# Fitting an antibody Fv to a VapC toxin

The binder covers two helical stretches of its target and the loops that follow them, a surface that mixes hydrophobic side chains, charged groups and exposed backbone. The target is a VapC family toxin of a type II toxin-antitoxin system from the DPANN group.

Target sequence: MPILLDASFILAVDNERDIHHNKTPNAWIKIANGEYGQYFISDYIFDEISGVSLRKIGKEKTLNLCQRIIHDVPIINIDQHMFDEAWKIFTKTKLNLSFTDCTNIVLLKLINSKNIATFDKAFKEIKEINVIC

Starting Fv: VH: EVQLQESGPSLVKPSQTLSLTCSVTGDSITQYIWSWIRKFPGNKLEYMGYILGLGGIYYHPSLKSRISITRDTSKNQYYLQLNSVTTEDTATYYCARGIAEYWGQGTSVTVSS VL: DIVLTQSPATLSVTPGDSVSLSCRASQSGSRGYHWYQQKSHESPRLLIKYASERASGIPSRFSGSGSGTDFTLSINSVETEDFGMYFCQQEGYDTTTFGGGTKLEIK

The two are predicted to dock like this:
């Protein structure tokens, strides 16, 4: 069963790659060891990563991160059907979920996976999702 | 199914560089941890290091000054380079994936004059 | 570095015996402990991951336990194909290391 990597998770993993220290969260090590099969992101997640990273660490470091993601991580496009389903979730939910979070819920259902790596606490309130953090 | 195969020289002279290739089929090396492990005469195992795309590179501190692990994703291969070898580097070298659920068959390397 | 001490170095048993192999870490704090079997002329095979989880395809006679610095591999009713070397491994924050091994041999 594959695993979707959320923007918050990837940004946290990248910040722990100081060239002097190889400290990583236990969750990332299990994912990297293949415990959850293949890992991937959506194009909406990529957009969030690039935007947040650009604001926080500047253009040069953001290009480095984004190029590594493009090279190694499969990116799934959110189509109109997924968009429409995410909008329904966004309008109905009482949880503090972004629209990108809602697209993550839709994508997980479509690929028959429950696994998401995220630090977003709102996902822990969703019964059918297995949060890896 | 995932398969790993080591290749390279079986004999290397002291002070030279040992270069090994791991060829991977059945999975892409862009994901997961891909490692090098060696077994010395006397059945002692040493975890040498790994390469991981987003996760970067890890080297065992005792080898850090002379080890290099690289990859070529277009060939689905990753490589071990160990500089300045001595007879103490004589071992069977393995490539492995993840916690080492998958191992190559191993390649025997002797360092001698 | 975390040093792993495996004991005994050699264990001689008759098929059908039940045995326990010890792995002791010099300090706590590893991210995981794993056990491998290696028979003559073969590559190592993962038996137990994260102290107690059997790897895929491993018979139920193999089990792992332990926490902190003290870890055990148990084999219920040793079979003739079980003879060989057994290694523990710790997956640490700073280093990854193997124990010195235990040889399981026929009595």
């Amino acid at each position: 069963m594959p695993i979707l990597l959320d923007a918050s998770f990837i940004l946290a993993v990248d910040n722990e790659r100081d060239i002097h220290h190889n400290k990583t969260p236990n969750a990332w090590i299990k994912i990297a060891n293949g415990e959850y099969g293949q890992y991937f992101i959506s194009d909406y997640i990529f957009d969030e990563i690039s935007g947040v990273s650009l604001r926080k660490i500047g253009k040069e470091k953001t290009l480095n991160l984004c190029q590594r993601i493009i090279h190694d991580v499969p990116i799934i496009n959110i189509d109109q059907h997924m968009f429409d389903e995410a909008w329904k979730i966004f309008t109905k939910t009482k949880l503090n979920l972004s629209f990108t979070d809602c697209t993550n819920i839709v994508l997980l259902k479509l690929i028959n996976s429950k696994n998401i790596a995220t630090f977003d606490k709102a996902f822990k309130e969703i019964k059918e999702i297995n949060v890896i953090c | 199914e995932v398969q790993l195969q080591e290749s390279g020289p079986s004999l290397v002279k002291p002070s030279q560089t040992l270069s090994l290739t791991c060829s991977v089929t059945g999975d892409s090396i862009t994901q997961y941890i891909w490692s090098w492990i060696r077994k010395f005469p006397g059945n002692k195992l040493e975890y040498m290091g790994y390469i991981l795309g987003l996760g970067g590179i890890y080297y065992h501190p005792s080898l850090k000054s002379r080890i290099s692990i690289t990859r070529d994703t277009s060939k689905n291969q990753y490589y071990l380079q160990l500089n300045s070898v001595t007879t103490e580097d004589t071992a069977t070298y393995y490539c492995a994936r993840g916690i080492a659920e998958y191992w190559g068959q191993g390649t025997s390397v002797t360092v001698s004059s | 570095d975390i040093v792993l001490t495996q004991s005994p170095a050699t264990l001689s048993v008759t098929p059908g015996d039940s045995v326990s192999l010890s792995c002791r870490a010099s300090q706590s704090g590893s991210r995981g402990y794993h056990w491998y079997q290696q028979k003559s002329h073969e590559s190592p095979r993962l038996l137990i991951k994260y102290a107690s989880e059997r790897a895929s395809g491993i018979p139920s006679r193999f089990s792992g336990s332990g926490s902190g610095t003290d870890f055990t591999l148990s084999i219920n009713s040793v079979e003739t194909e079980d003879f060989g070397m057994y290694f523990c491994q710790q997956e640490g924050y700073d280093t990854t290391t193997f124990g010195g091994g235990t040889k399981l041999e026929i009595k």

Binder residues are marked VH or VL, and numbering runs sequentially along each chain rather than following an antibody scheme. Every structure and outcome here is computed, with nothing measured in a laboratory. Each trial alters the incumbent, the best design so far.

## Trial 1

Problem. VH Ile57, in CDR-H2, has no stable contact with the target. Does VH I57V strengthen predicted binding?

Solution. No, predicted binding gets weaker, and the incumbent stays. The valine grazes target Asn22, and contacts elsewhere are both gained and lost, without clearly explaining the decline.

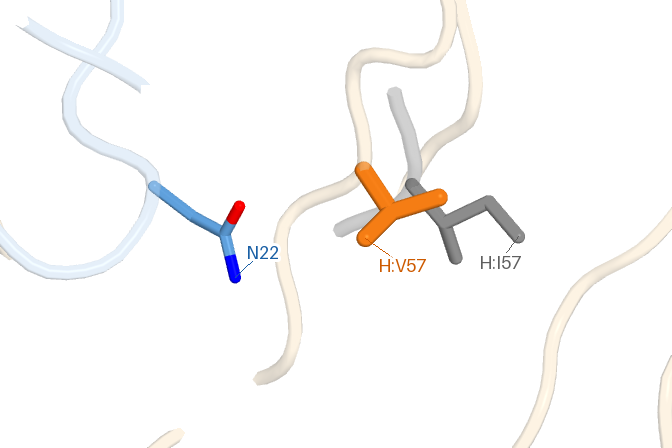
VH I57V near target Asn22, with the old side chain gray, the new one orange and the target's residues blue. Only one of the repeated predictions is pictured each time, with dashes for its possible hydrogen bonds; the text goes by what most predictions agree on, which may be fewer bonds.

## Trial 2

Problem. VH Gln31, in CDR-H1, lies against target Gln38 and Tyr39 and hydrogen-bonds to the latter's backbone. In CDR-H2, VH Gly53 just reaches target Asp72, while VH Ile57 makes no lasting contact. Which is predicted to bind more tightly, the incumbent or a variant with VH Q31F, G53K and I57L?

Solution. The incumbent, by a wide margin. The phenylalanine meets target Tyr39 and Pro74, the lysine meets target Arg68 and Asp72, and the leucine stays unengaged. Losing the glutamine's hydrogen bond or crowding the glycine's site may be costly, but the effects cannot be separated.

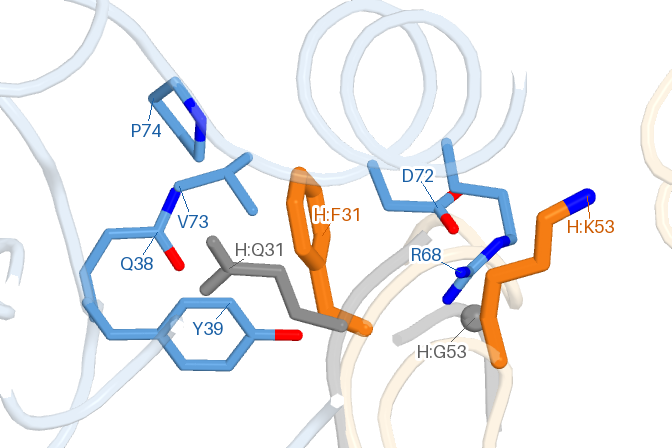
VH Q31F and G53K with target Gln38, Tyr39, Arg68, Asp72 and Pro74.

## Trial 3

Problem. VH Q31E puts a carboxylate in place of the amide that bonds to the backbone of target Tyr39. What is the expected effect on complex formation?

Solution. Complex formation is predicted to be strongly disfavoured, so the glutamine stays. No reliable pose emerges. Glutamate has nearly the same shape but cannot donate a side-chain hydrogen bond, which suggests that this site needs a donor or tolerates negative charge poorly.

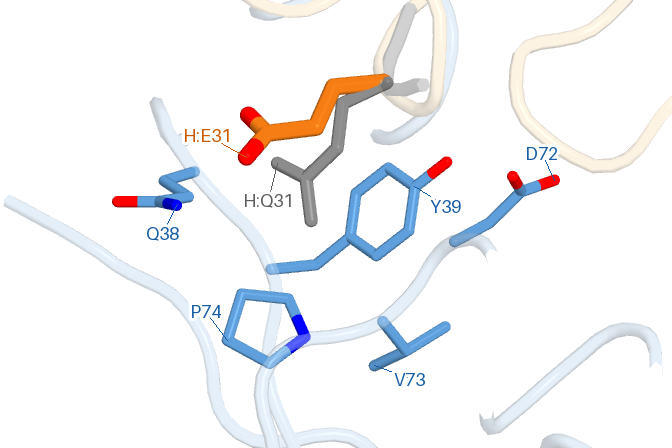
VH Q31E overlaid on the incumbent's pose, near target Gln38, Tyr39 and Asp72.

## Trial 4

Problem. VH Gly55, in CDR-H2, only brushes target Trp28. Does VH G55Y strengthen modelled binding?

Solution. No, modelled binding stays about the same, and the substitution is not kept. The tyrosine rests against target Val13, Asp14 and Trp28 and hydrogen-bonds to the backbone of target Ile10. Losses may offset these gains: VH Leu52 leaves target Ala32, and VH Thr73 loses its hydrogen bond to target His71.

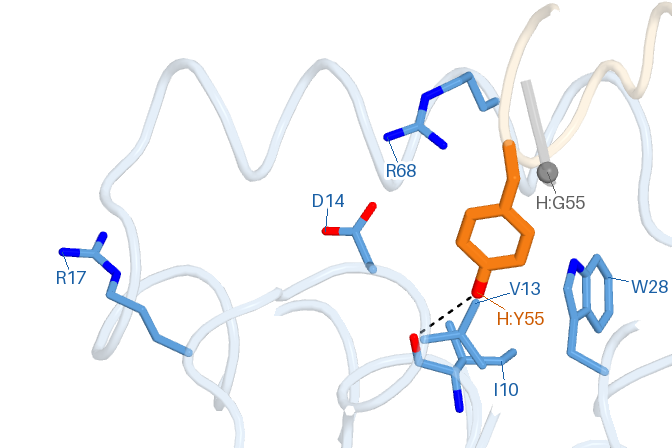
VH G55Y with target Ile10, Val13, Asp14 and Trp28.

## Trial 5

Problem. VH Leu52, in CDR-H2, covers target Trp28 and Ala32. VL Arg31, in CDR-L1, touches target Ile29, and framework VL Lys49 forms a salt bridge with target Glu35. Compare a variant carrying VH L52I, VL R31L and VL K49H with the incumbent: which is expected to bind more tightly?

Solution. The incumbent is. The new isoleucine and leucine keep their predecessors' partners, but the histidine has no persistent target contact. The lost salt bridge is a plausible cause, though it is not tested alone.

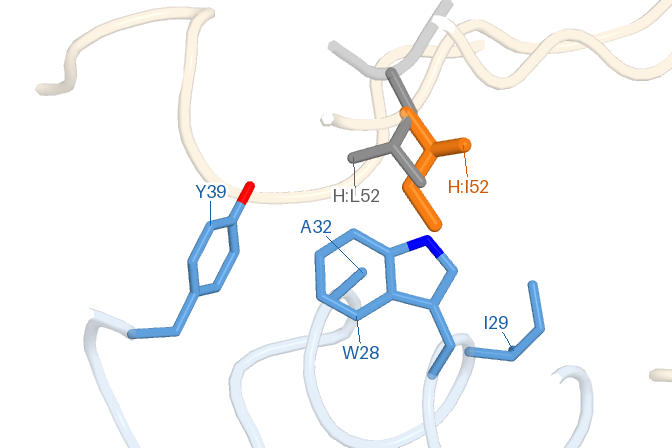
VH L52I with target Trp28, Ile29, Ala32 and Tyr39.

## Trial 6

Problem. VL Tyr50, in CDR-L2, lies against target Lys30 and Glu35. How is VL Y50V predicted to affect complex formation?

Solution. Complex formation is predicted to suffer greatly, and the tyrosine is retained. The variant cannot be placed with confidence. A short, branched valine probably cannot replace the broad face that an aromatic ring offers to these long side chains.

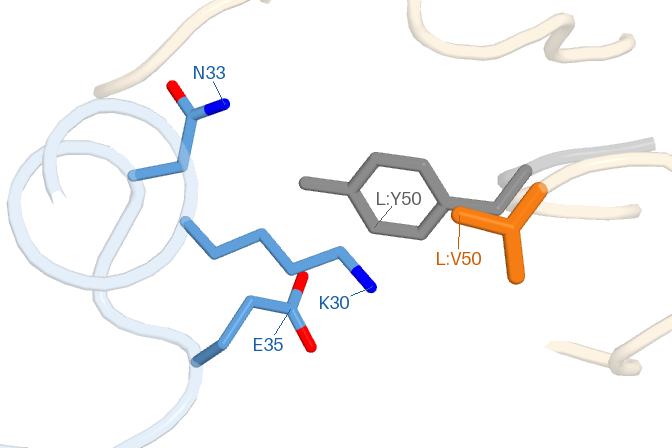
VL Y50V overlaid on the incumbent's pose, near target Lys30, Asn33 and Glu35.

## Trial 7

Problem. In CDR-H1, VH Thr30 touches target Asp72, while VH Tyr32 covers target Gly34 and Gly37 and hydrogen-bonds to the target backbone at Gly37 and Gln38. In CDR-H2, VH Leu54 sits among target Trp28, Arg68, Ile69 and Val73. Do VH T30V, Y32D and L54R together strengthen predicted binding?

Solution. No, predicted binding gets much weaker, and none is kept. There is no trustworthy pose to inspect. Introducing charges at packed positions may be costly, but no single substitution can be blamed.

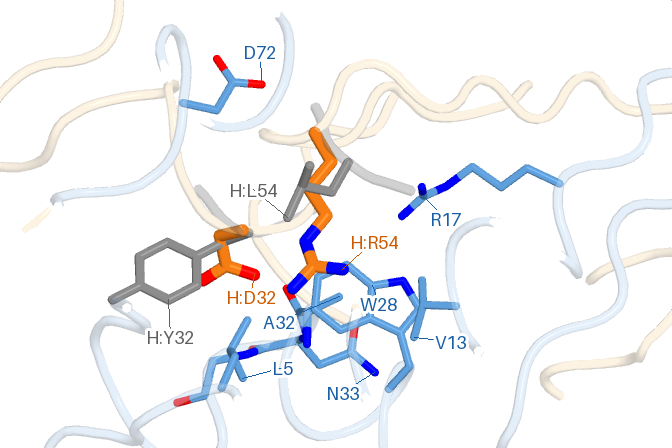
VH L54R and Y32D overlaid on the incumbent's pose, near target Trp28, Ala32, Gly34 and Asp72.

## Trial 8

Problem. VH Leu54 contacts target Trp28, Arg68, Ile69 and Val73, and VH Gly55 skims target Trp28. VL Tyr93, in CDR-L3, hydrogen-bonds to target Asn26. Which is predicted to bind more tightly, the incumbent or a variant with VH L54R, VH G55F and VL Y93L?

Solution. The variant, which becomes the incumbent with all three substitutions. VH Arg54 lies along target Arg68, His71 and Asp72, with a backbone hydrogen bond to the aspartate. VH Phe55 covers target Arg68, Ile69, Asp72 and Val73, and VL Leu93 meets target Pro25, Trp28 and Ile29.

The phenylalanine seems to inherit much of the old leucine's hydrophobic role, leaving the arginine a more polar site, while VL Leu93 adds nonpolar contact on the other helix. The credit belongs to the combination.

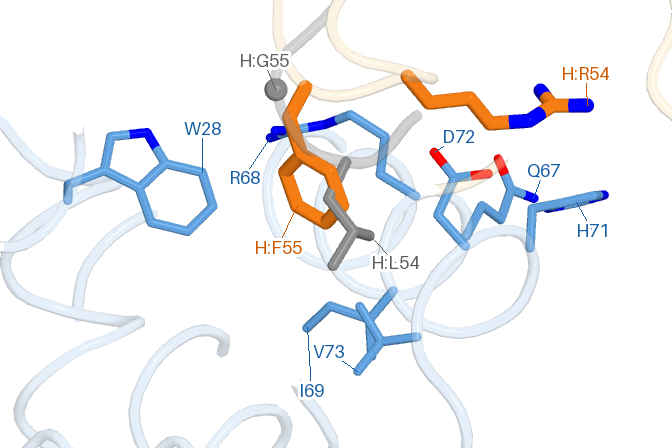
VH L54R and G55F near target Arg68, Ile69, His71, Asp72 and Val73, with the parent design overlaid on the variant's pose.

## Trial 9

Problem. VH Gly53 makes only glancing contact with target Asp72. What effect is VH G53D expected to have on complex formation?

Solution. Complex formation is predicted to be heavily disfavoured, so the glycine remains. The pose is uncertain. Repulsion from target Asp72 is possible, but the lysine-bearing variant of trial 2 also fares badly, so this position may need glycine's small size or flexibility.

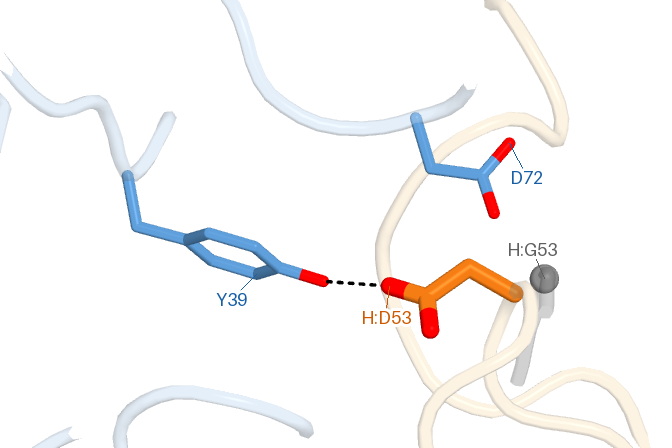
VH G53D with target Tyr39 and Asp72.

## Trial 10

Problem. VH Gly98, in CDR-H3, grazes target Asn33. In CDR-L3, VL Gly92 brushes target Ile29, and VL Leu93 rests on target Pro25, Trp28 and Ile29. Do VH G98R, VL G92S and VL L93I strengthen computed binding?

Solution. No, computed binding is far weaker, and the incumbent stands. Without a dependable pose, contacts cannot identify the cause. Replacing either glycine might crowd the interface or reshape its loop.

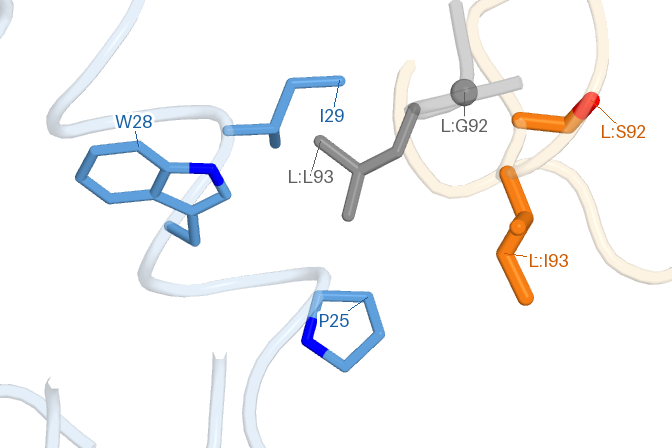
VL L93I and G92S overlaid on the incumbent's pose, near target Pro25, Trp28 and Ile29.

## Trial 11

Problem. VH Ile99, in CDR-H3, sits against target Asn33. Compare the VH I99V variant with the incumbent: which is modelled to bind more tightly?

Solution. The variant, and it becomes the incumbent. The valine still touches target Asn33. VL Tyr50 gains a hydrogen bond to target Glu35, while VL Arg31 leaves target Pro25 and Ile29. The smaller side chain may let neighbouring loops settle more favourably.

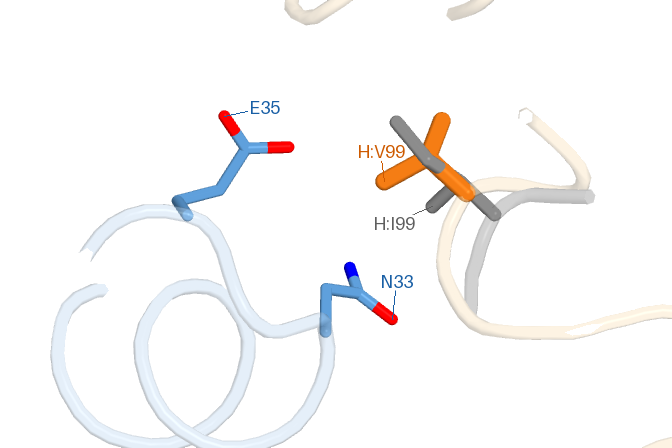
VH I99V with target Asn33 and Glu35.

## Trial 12

Problem. VH Gly98 lies just within reach of target Asn33. How is VH G98Q predicted to affect complex formation?

Solution. Complex formation is predicted to be sharply disfavoured, and the glycine is kept. No convincing bound arrangement appears. Together with trial 10, this suggests that the loop has little room for a long side chain here, or needs a backbone shape that suits glycine.

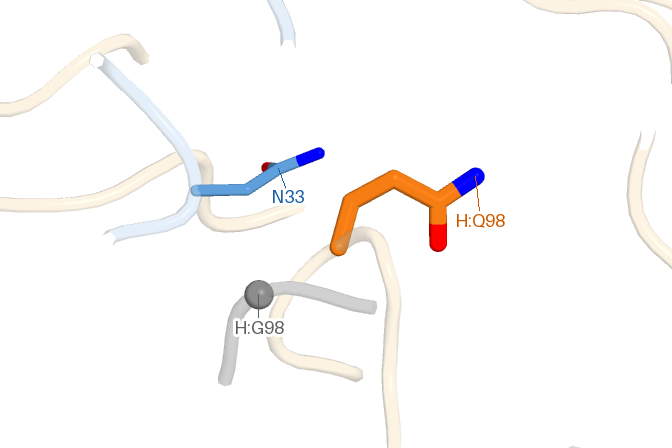
VH G98Q with target Asn33.

## Trial 13

Problem. VH Tyr32 now touches target Gly34, Gly37 and Tyr39. It hydrogen-bonds to the target backbone at Gly37 and Gln38 and has a backbone hydrogen bond with target Tyr39. Does VH Y32L strengthen predicted binding?

Solution. No, predicted binding stays about the same, so the incumbent is unchanged. The leucine meets target Ala32, Gly34 and Tyr39 and preserves the backbone bond with the last, while VH Thr30 regains target Asp72. The tyrosine's other hydrogen bonds appear replaceable by packing.

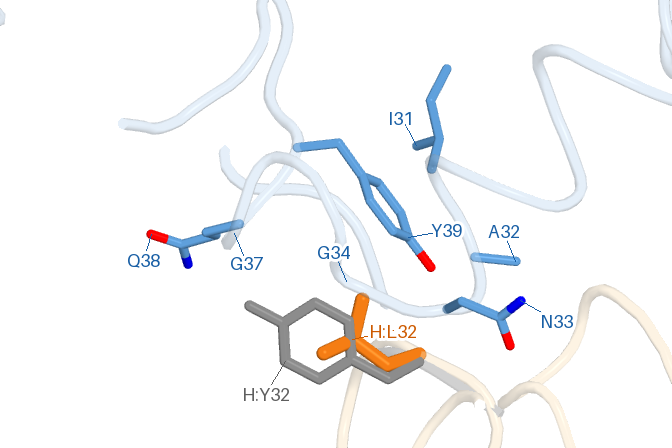
VH Y32L with target Ala32, Gly34, Gly37, Gln38 and Tyr39.

## Trial 14

Problem. VH F55Y adds a hydroxyl to the ring that covers target Arg68, Ile69, Asp72 and Val73. Which is expected to bind more tightly, the variant or the incumbent?

Solution. The incumbent, by far. The tyrosine retains only target Arg68, and VH Arg54 loses its packing against target Arg68 and Asp72. The hydroxyl is probably hard to bury in this patch. Tyrosine is tolerated in trial 4, but there it replaces glycine, neighbours VH Leu54 and reaches a different surface.

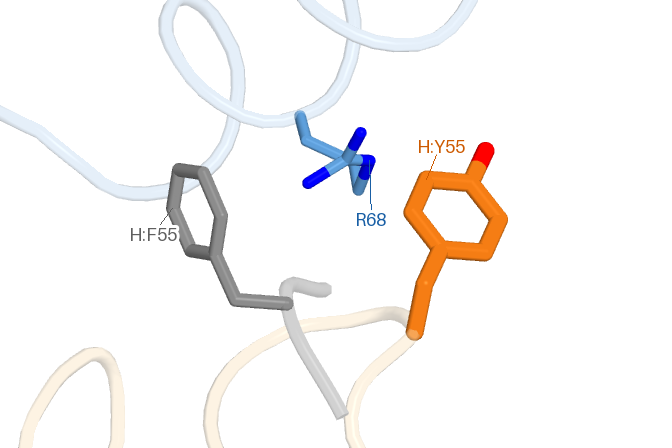
VH F55Y near target Arg68, with the parent design overlaid on the variant's pose.

## What this target wants

The best design is that of trial 11, carrying VH L54R, G55F and I99V with VL Y93L. Its predicted binding is far better than that of the starting Fv, and its interface is modelled confidently.

Final Fv: VH: EVQLQESGPSLVKPSQTLSLTCSVTGDSITQYIWSWIRKFPGNKLEYMGYILGRFGIYYHPSLKSRISITRDTSKNQYYLQLNSVTTEDTATYYCARGVAEYWGQGTSVTVSS VL: DIVLTQSPATLSVTPGDSVSLSCRASQSGSRGYHWYQQKSHESPRLLIKYASERASGIPSRFSGSGSGTDFTLSINSVETEDFGMYFCQQEGLDTTTFGGGTKLEIK

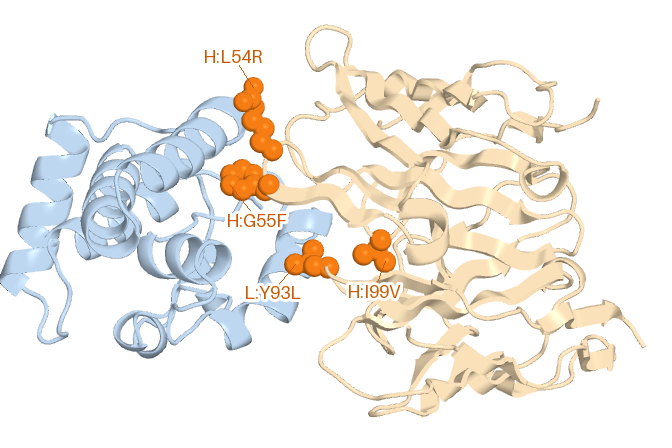
The final complex, with the target pale blue, the binder pale orange and side chains that differ from the start as orange spheres.

The predictions favour hydrophobic cover on both helices: VH Phe55 over target Ile69 and nearby Val73, VH Leu52 on target Trp28 and Ala32, and VL Leu93 on target Trp28 and Ile29. VH Arg54 suits the polar edge at target His71 and Asp72, at least alongside VH Phe55 and VL Leu93. At VH position 99, valine is preferred to isoleucine against target Asn33.

They also favour keeping the polar anchors. The amide-bearing VH Gln31 bonds to the target backbone at Tyr39 and Asp72, and VH Ile33 pairs backbone to backbone with target Ala32. Framework VH Arg71 forms a salt bridge with target Asp72, VL Lys49 and the aromatic VL Tyr50 hold target Glu35, and VL Glu91 hydrogen-bonds to target Asn33. VH position 32 accepts tyrosine or leucine.

The predictions argue against replacing VH Gly53 or Gly98, placing an acid at VH position 31, shrinking VL Tyr50, or adding a hydroxyl to VH Phe55.